Substitutions in a minibinder against a nuclear transport factor 2 family protein

The target is a nuclear transport factor 2 family protein from Nocardiaceae, or possibly one domain of it.

Target sequence: MTTQIDVARAYLDALISHDGDSVAFAPDAVRYENGLKTGRSGKHLRNSLTRGPQYRIISAIRKLTTSVDGDVVHTEYLLDAAAFGRRLATVRVVEDFAIPPADLLIHRIDAKISFRRR

Starting binder sequence: MEFSEEEVELFFRILEAAEEVQETGSEEAQEELLKVYEEAKRKSKNKAFLEVVTYIYRVTMAGVANSQ

This is the structural model for those sequences.
Amino acid sequence: MTTQIDVARAYLDALISHDGDSVAFAPDAVRYENGLKTGRSGKHLRNSLTRGPQYRIISAIRKLTTSVDGDVVHTEYLLDAAAFGRRLATVRVVEDFAIPPADLLIHRIDAKISFRRR
Amino acid sequence: MEFSEEEVELFFRILEAAEEVQETGSEEAQEELLKVYEEAKRKSKNKAFLEVVTYIYRVTMAGVANSQ
Repeated sequence: MTTQIDVARAYLDALISHDGDSVAFAPDAVRYENGLKTGRSGKHLRNSLTRGPQYRIISAIRKLTTSVDGDVVHTEYLLDAAAFGRRLATVRVVEDFAIPPADLLIHRIDAKISFRRR
Repeated sequence: MEFSEEEVELFFRILEAAEEVQETGSEEAQEELLKVYEEAKRKSKNKAFLEVVTYIYRVTMAGVANSQ
């Protein structure tokens, strides 16, 4: 049985796999990062995961925590970016997914991103 | 994906400047981030690199606007 956490986890896995078609986006899904609209639709989000250079530098997800409150899956995690064989950059992410149990589709993602040099 | 030595250095300079903007919100930090971002645009023709640095800049500056 697929859960809301399973759906959110498929999104996170796609950050590494770049298989945007593996993610259950609603057709009208939207994404915000630090208040900036970065995803306009399910189609746009799938294409962005597949081709976006900002995702292609991601090498690992670490220290993932998840919780569920109603329709929302709350996640917190670290993203490591491969610094091209030289230096590792880490980004901290707090990310909420609106995934109603009734359809198990992602309708909205809100991410808060904190950049770290170290 | 490969960045040049110069592009790698600019990437980490942008991260440092973005971190300072997020820590302080100061006009000085925002000016520094813009300067490094503009330098990156002048010094690189690598489309993937430019998309990454533009992404960092836009997300960082949006965070400032939304913290008001």

All structures and binding changes described here are computational predictions, and none has been observed in an experiment.

The first candidate carries Glu16Val, and predicted binding is sharply reduced. In the starting design, Glu16 on the binder's first helix lies against the target's Arg117 and forms a salt bridge with it. Valine is short and uncharged, so it cannot replace that pairing. The variant has no reliable placement on the target, so the lost bridge is a likely cause that cannot be confirmed. Glu16 stays.

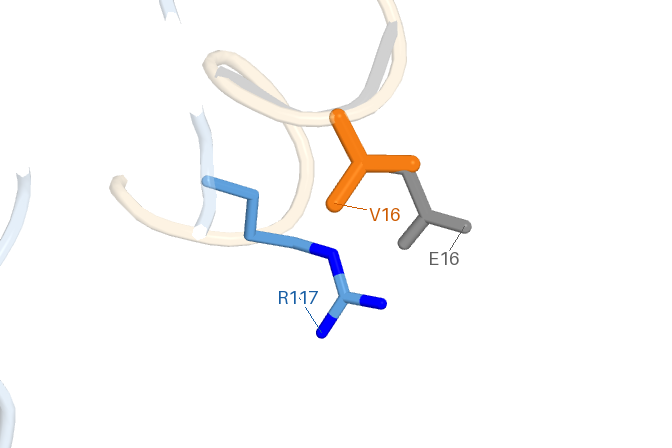
Glu16Val near the target's Arg117, with the variant laid onto the earlier pose, the old side chain in gray, the new one in orange and the target in blue. Each close-up shows one of several predicted models, with close polar atoms joined by dashes; the text counts only contacts that most of the models share.

With Ala48Ile, in the binder's third helix, computed binding goes down steeply. The alanine rests on the target's Pro53, whereas isoleucine meets Arg56 instead. The binder's Met1 and Val52 also lose Pro53, and its Val8 leaves the target's Phe84. A bulky, branched side chain seems to push the binder off this target helix, and the starting design is kept.

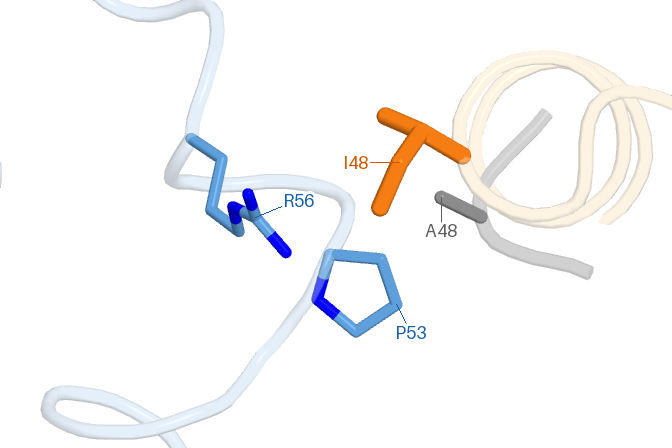
Ala48Ile with the target's Pro53 and Arg56.

Next comes Leu15Ile in the first helix, and predicted binding is improved. Leucine touches the target's Phe115, and isoleucine keeps that contact while adding Ala89 and Arg117. Nearby, the binder's Phe11 gains the target's Leu88, Glu2 gains Phe84, and Phe12 trades Arg87 and Ala89 for Arg86. The two side chains are equal in size and similarly hydrophobic, so the benefit probably comes from shape, with the earlier branch fitting the target's strands better. This becomes the best design so far.

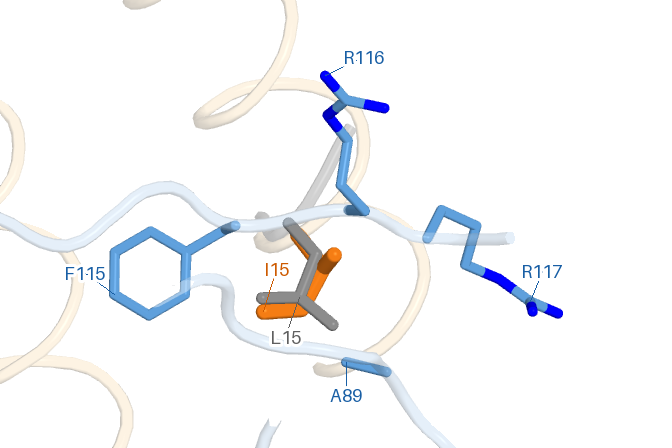
Leu15Ile with the target's Ala89, Phe115, Arg116 and Arg117.

One helical turn back, Phe11Trp brings a large drop in computed binding. Phe11 sits against a hydrophobic patch made of the target's Ile57, Leu88 and Ala89. With tryptophan, the model cannot settle on a dependable arrangement of the complex, so there are no new contacts to read. The larger ring system may simply not fit, and phenylalanine is retained.

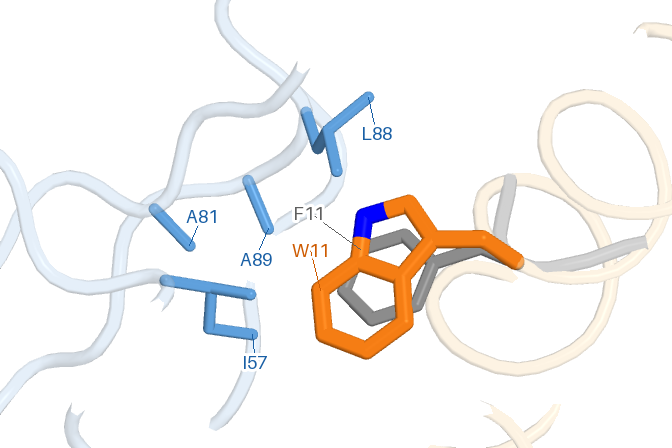
Phe11Trp laid onto the earlier pose, with the target's Ile57, Ala81, Leu88 and Ala89.

Ala62Glu, toward the end of the third helix, also leaves predicted binding greatly reduced. The alanine lies against the target's Leu36. The glutamate finds no lasting partner, and the binder takes up a different pose. A long, charged side chain is plausibly a poor neighbor for leucine where a methyl group fitted, though size and charge cannot be separated here. The substitution is dropped.

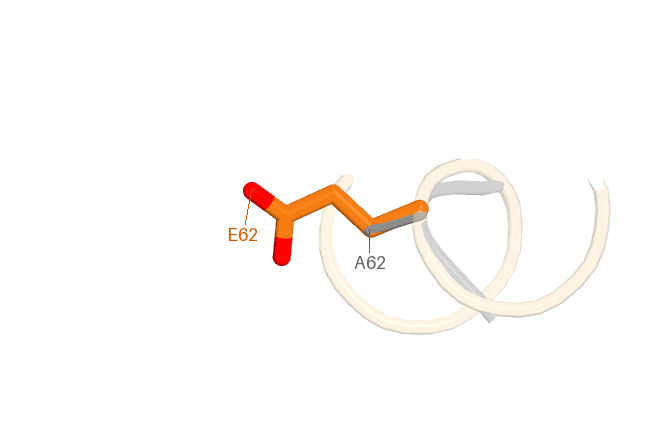
Ala62Glu with the old binder laid onto the new pose, where no target residue is close enough to be drawn.

Computed binding goes up with Phe12Tyr, in the first helix. Phenylalanine lies among the target's Arg86, Leu88 and Arg117. Tyrosine keeps its ring against Leu88 and makes a hydrogen bond to the backbone of Arg87, presumably through the added hydroxyl. Elsewhere, the binder's Phe3 reaches Leu88, Val8 reaches Arg86 and Ile15 reaches Arg116. The gain may reflect both the polar anchor on the strand and the closer fit around it. Tyr12 joins Ile15 in the best design so far.

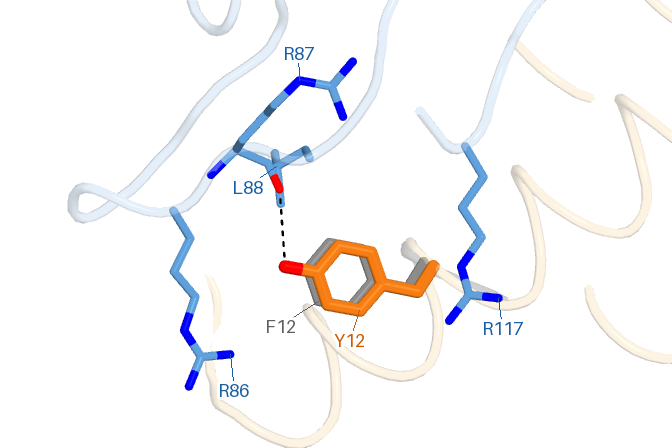
Phe12Tyr with the target's Arg86, Arg87, Leu88 and Arg117.

In the binder's N-terminal loop, the next candidate has Phe3Trp, and predicted binding is improved again. At this stage phenylalanine contacts only the target's Leu88, while tryptophan spans Ile57, Phe84 and Leu88. The binder's Phe11 picks up Ala89, although Met1 lets go of Pro53 and Ile57, and Val8 eases away from Arg86. The broad indole appears to cover more of the hydrophobic surface, and a loop may have more freedom to accommodate it than a helix does. Trp3 is carried forward.

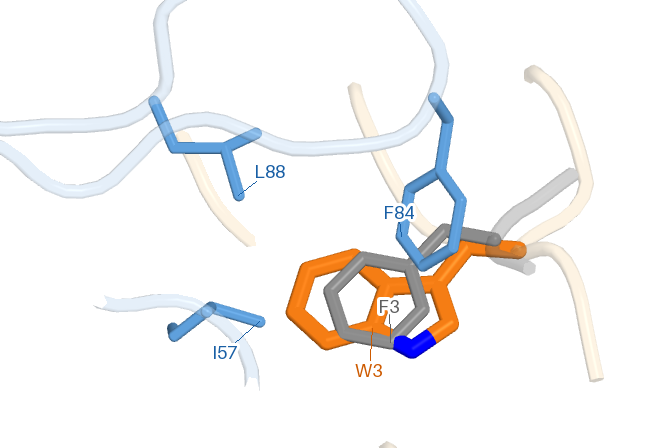
Phe3Trp with the target's Ile57, Phe84 and Leu88.

Val8Asp makes computed binding go down. This first-helix valine only grazes the target's Arg86 and Leu88, and the aspartate lies against Phe84 instead. The binder's Trp3 and Phe11 both lose Leu88, and Glu5 loses its salt bridge to Arg86. Met1 regains Pro53 and Ile57, and Tyr12 leans on Arg87, but these do not compensate. A charge beside the hydrophobic cluster probably unsettles it, so valine stays.

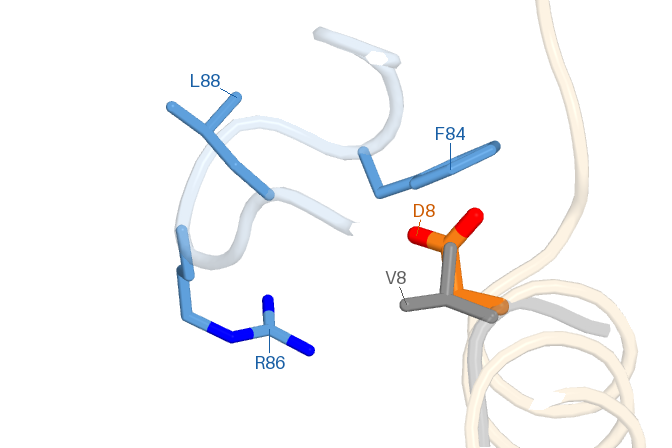
Val8Asp with the target's Phe84, Arg86 and Leu88.

Predicted binding is essentially unchanged by Gln22Asn, farther along the first helix. Glutamine hydrogen bonds to the backbone of the target's Ile113 and Phe115 and lies against Ser114. The shorter asparagine keeps the Phe115 bond and the Ser114 contact but does not reach Ile113. The binder's Val59 also leaves Phe115, and Ala62 moves from Leu36 to Asn34. Either amide seems able to engage this strand, and Gln22 remains.

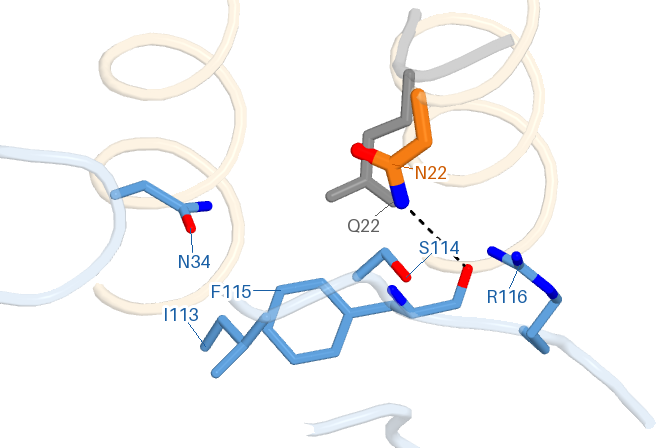
Gln22Asn with the target's Asn34, Ile113, Ser114, Phe115 and Arg116.

Back in the N-terminal loop, Trp3His sends computed binding far down. Of the tryptophan's partners on the target, histidine keeps Phe84 and loses Ile57 and Leu88. The binder's Tyr55 gains Ile113, but Phe11 loses Ala89, Ile15 loses Arg116, and the Glu16 salt bridge to Arg117 disappears. The smaller, more polar ring likely covers too little of the patch to hold the first helix in place. Tryptophan is kept.

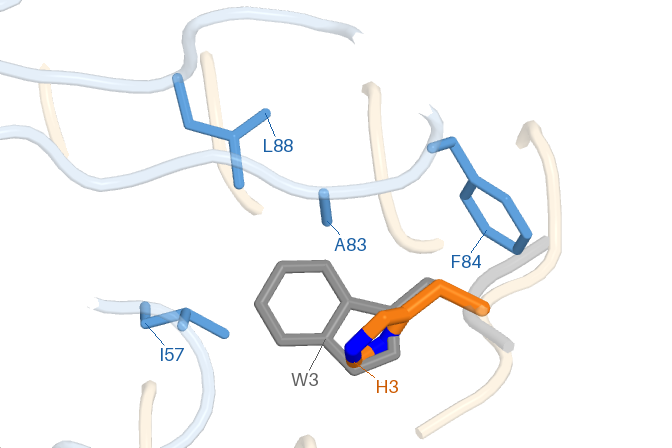
Trp3His with the target's Ile57, Ala83, Phe84 and Leu88.

With Asn66Glu, near the binder's C-terminus, predicted binding stays about the same. Asparagine makes a hydrogen bond to the backbone of Asn34 in a target loop, whereas glutamate just brushes Asn34 and Gly35. A bond at the rim of the interface, where water can presumably take its place, seems to contribute little. The substitution is not adopted.

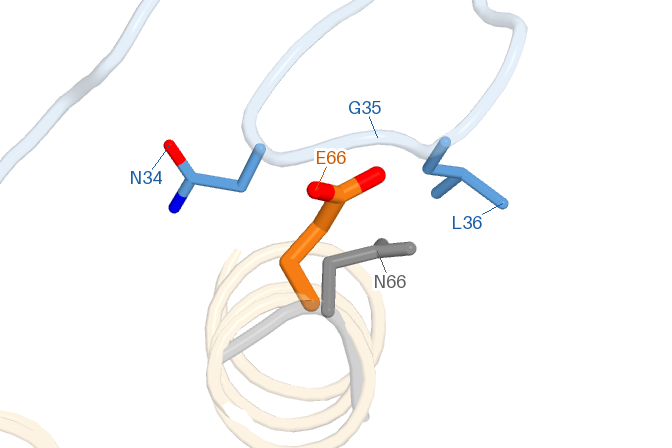
Asn66Glu with the target's Asn34, Gly35 and Leu36.

The next candidate, Ala48Asp, leaves computed binding much as it was. Aspartate rests on the target's Pro53 just as alanine does. The position therefore accepts a charge and a little extra size, which suggests that the trouble with isoleucine was its bulk and its branching close to the backbone. With nothing gained, Ala48 stays.

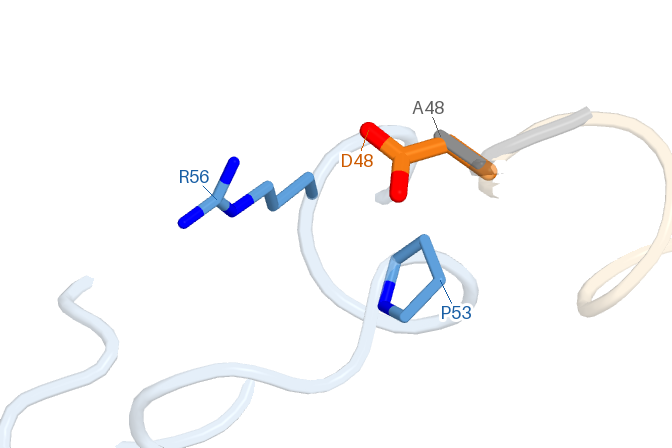
Ala48Asp with the target's Pro53 and Arg56.

Glu2Lys reverses a charge in the N-terminal loop, and predicted binding is effectively unchanged. Both side chains lie against the target's Phe84. That contact probably uses the aliphatic stem they share, leaving the charged tip in solvent. The best design so far keeps Glu2.

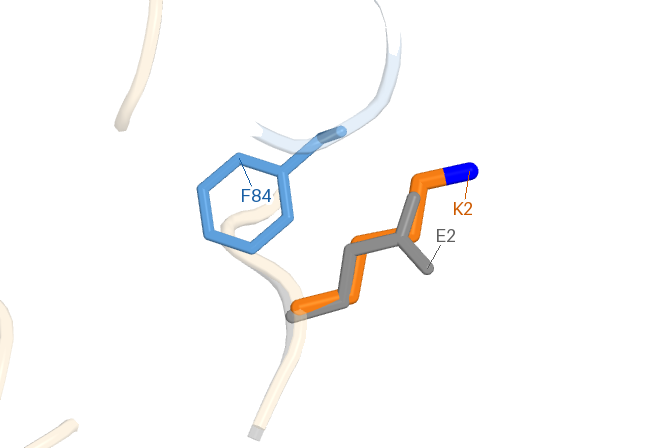
Glu2Lys with the target's Phe84.

For Glu9Gly, in the first helix, computed binding holds about level. Glu9 forms a salt bridge with the target's Arg87 in the starting design, but by now it only skims Arg86. Glycine has no persistent contact, and the binder's Tyr55 gains the target's Ile113. There seems to be little here to lose, although glycine generally destabilizes helices. Glu9 is retained.

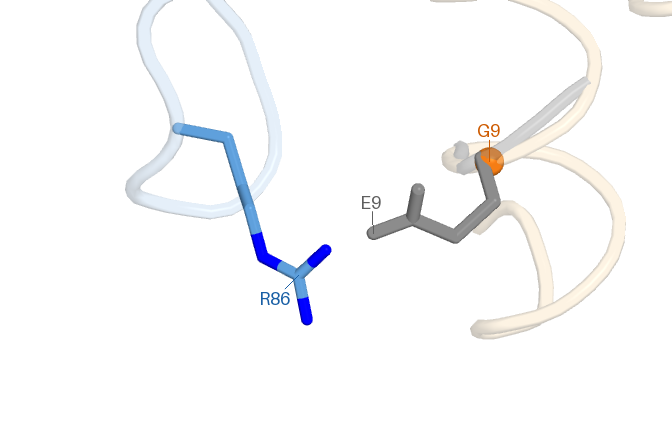
Glu9Gly with the target's Arg86.

Val52Leu, in the third helix, makes no real difference to predicted binding. Valine sits on the target's Pro53, while the longer leucine reaches Gln54 and Ile57. At the same time, the binder's Trp3 and Phe11 lose Ile57, and Phe11 also loses Ala89. Leucine appears to take over surface that its neighbors already covered, and it is not carried forward.

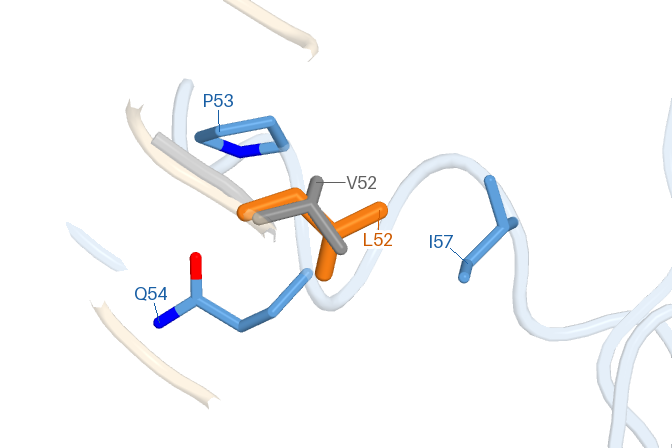
Val52Leu with the target's Pro53, Gln54 and Ile57.

Computed binding is also about unchanged with Phe11Met. Methionine keeps the target's Leu88 but gives up Ile57 and Ala89. Around it, the binder's Trp3 gains Ala83, Ala18 gains Phe115, and Ile15 shifts from Phe115 and Arg116 to Leu88. Tyr12 loses its hydrogen bond to Arg87, so that bond is not indispensable. A flexible hydrophobic side chain apparently lets the interface repack at little net cost. Phe11 stays.

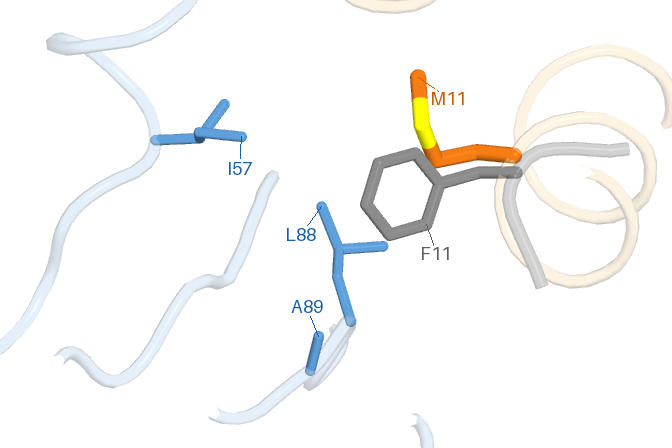
Phe11Met with the target's Ile57, Leu88 and Ala89.

Predicted binding is reduced by Glu19Phe, in the first helix. Glutamate lies along the target's Arg116 and hydrogen bonds to the backbone of Arg117. Phenylalanine touches both, and Phe115 too, but its ring cannot make that bond. The binder's Ile15 loses both arginines and Tyr55 loses Phe115. New contacts appear, including a salt bridge from the binder's Glu20 to Arg117, yet they seem not to make up for the polar anchor and the displaced neighbors. Glu19 remains.

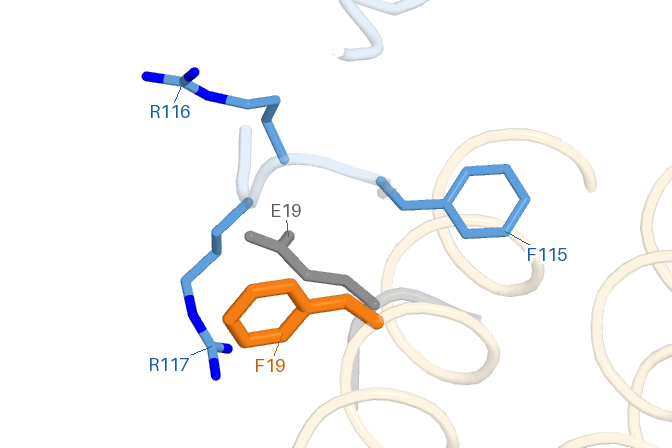
Glu19Phe with the target's Phe115, Arg116 and Arg117.

With Phe11Asp, computed binding goes down. Where phenylalanine covers the target's Ile57, Leu88 and Ala89, aspartate makes only a glancing contact with Leu88. The binder's Val52 picks up Ile57, but Ile15 loses Arg116 and Glu16 loses its salt bridge to Arg117. Taken with the methionine and tryptophan results, this suggests that the site needs a hydrophobic side chain of moderate size. The substitution is discarded.

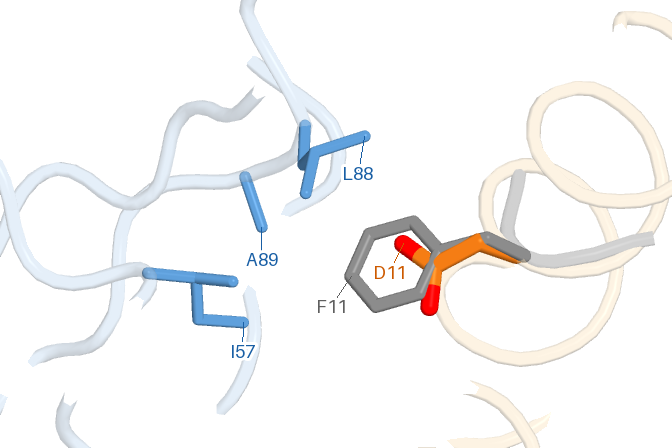
Phe11Asp with the target's Ile57, Leu88 and Ala89.

The best design overall combines Leu15Ile, Phe12Tyr and Phe3Trp. Its predicted binding is greatly improved over the start, and its interface is modelled with confidence.

Final binder sequence: MEWSEEEVELFYRIIEAAEEVQETGSEEAQEELLKVYEEAKRKSKNKAFLEVVTYIYRVTMAGVANSQ

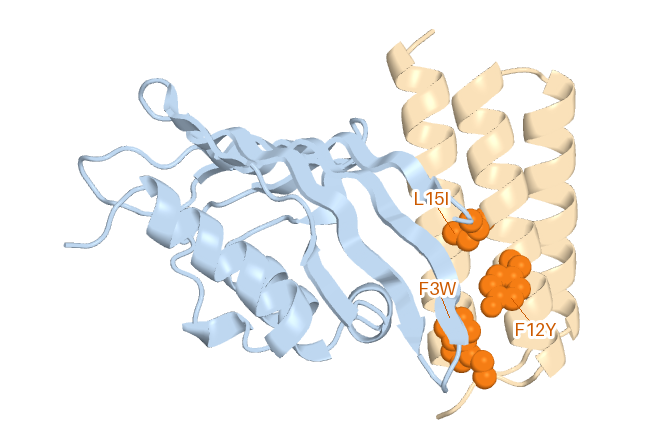
The whole final complex, with the target in pale blue, the binder in pale orange and the side chains that differ from the start as orange spheres.

The predictions favor a binder that covers the target's hydrophobic patch of Ile57, Phe84, Leu88 and Ala89 with well-fitted side chains. That means tryptophan at binder position 3, phenylalanine or methionine at 11, and isoleucine at 15, reaching across to the target's Phe115. Along the target's strands they favor polar partners: Tyr12 for the Arg87 backbone, Glu16 and Glu19 for Arg117, and an amide at 22 for the Phe115 backbone. On the third helix, compact residues suit position 48, against Pro53, and position 62, against Leu36. The binder's Tyr55, Ile56 and Val59 also meet the target's Phe115, but their requirements are untested.

The substitutions tried at positions 2, 9, 52 and 66 matter little to computed binding. What the predictions disfavor is aspartate at 8 or 11, histidine at 3, too much bulk at 11 or 48, glutamate at 62, and hydrophobic replacements for the glutamates facing the target's Arg117.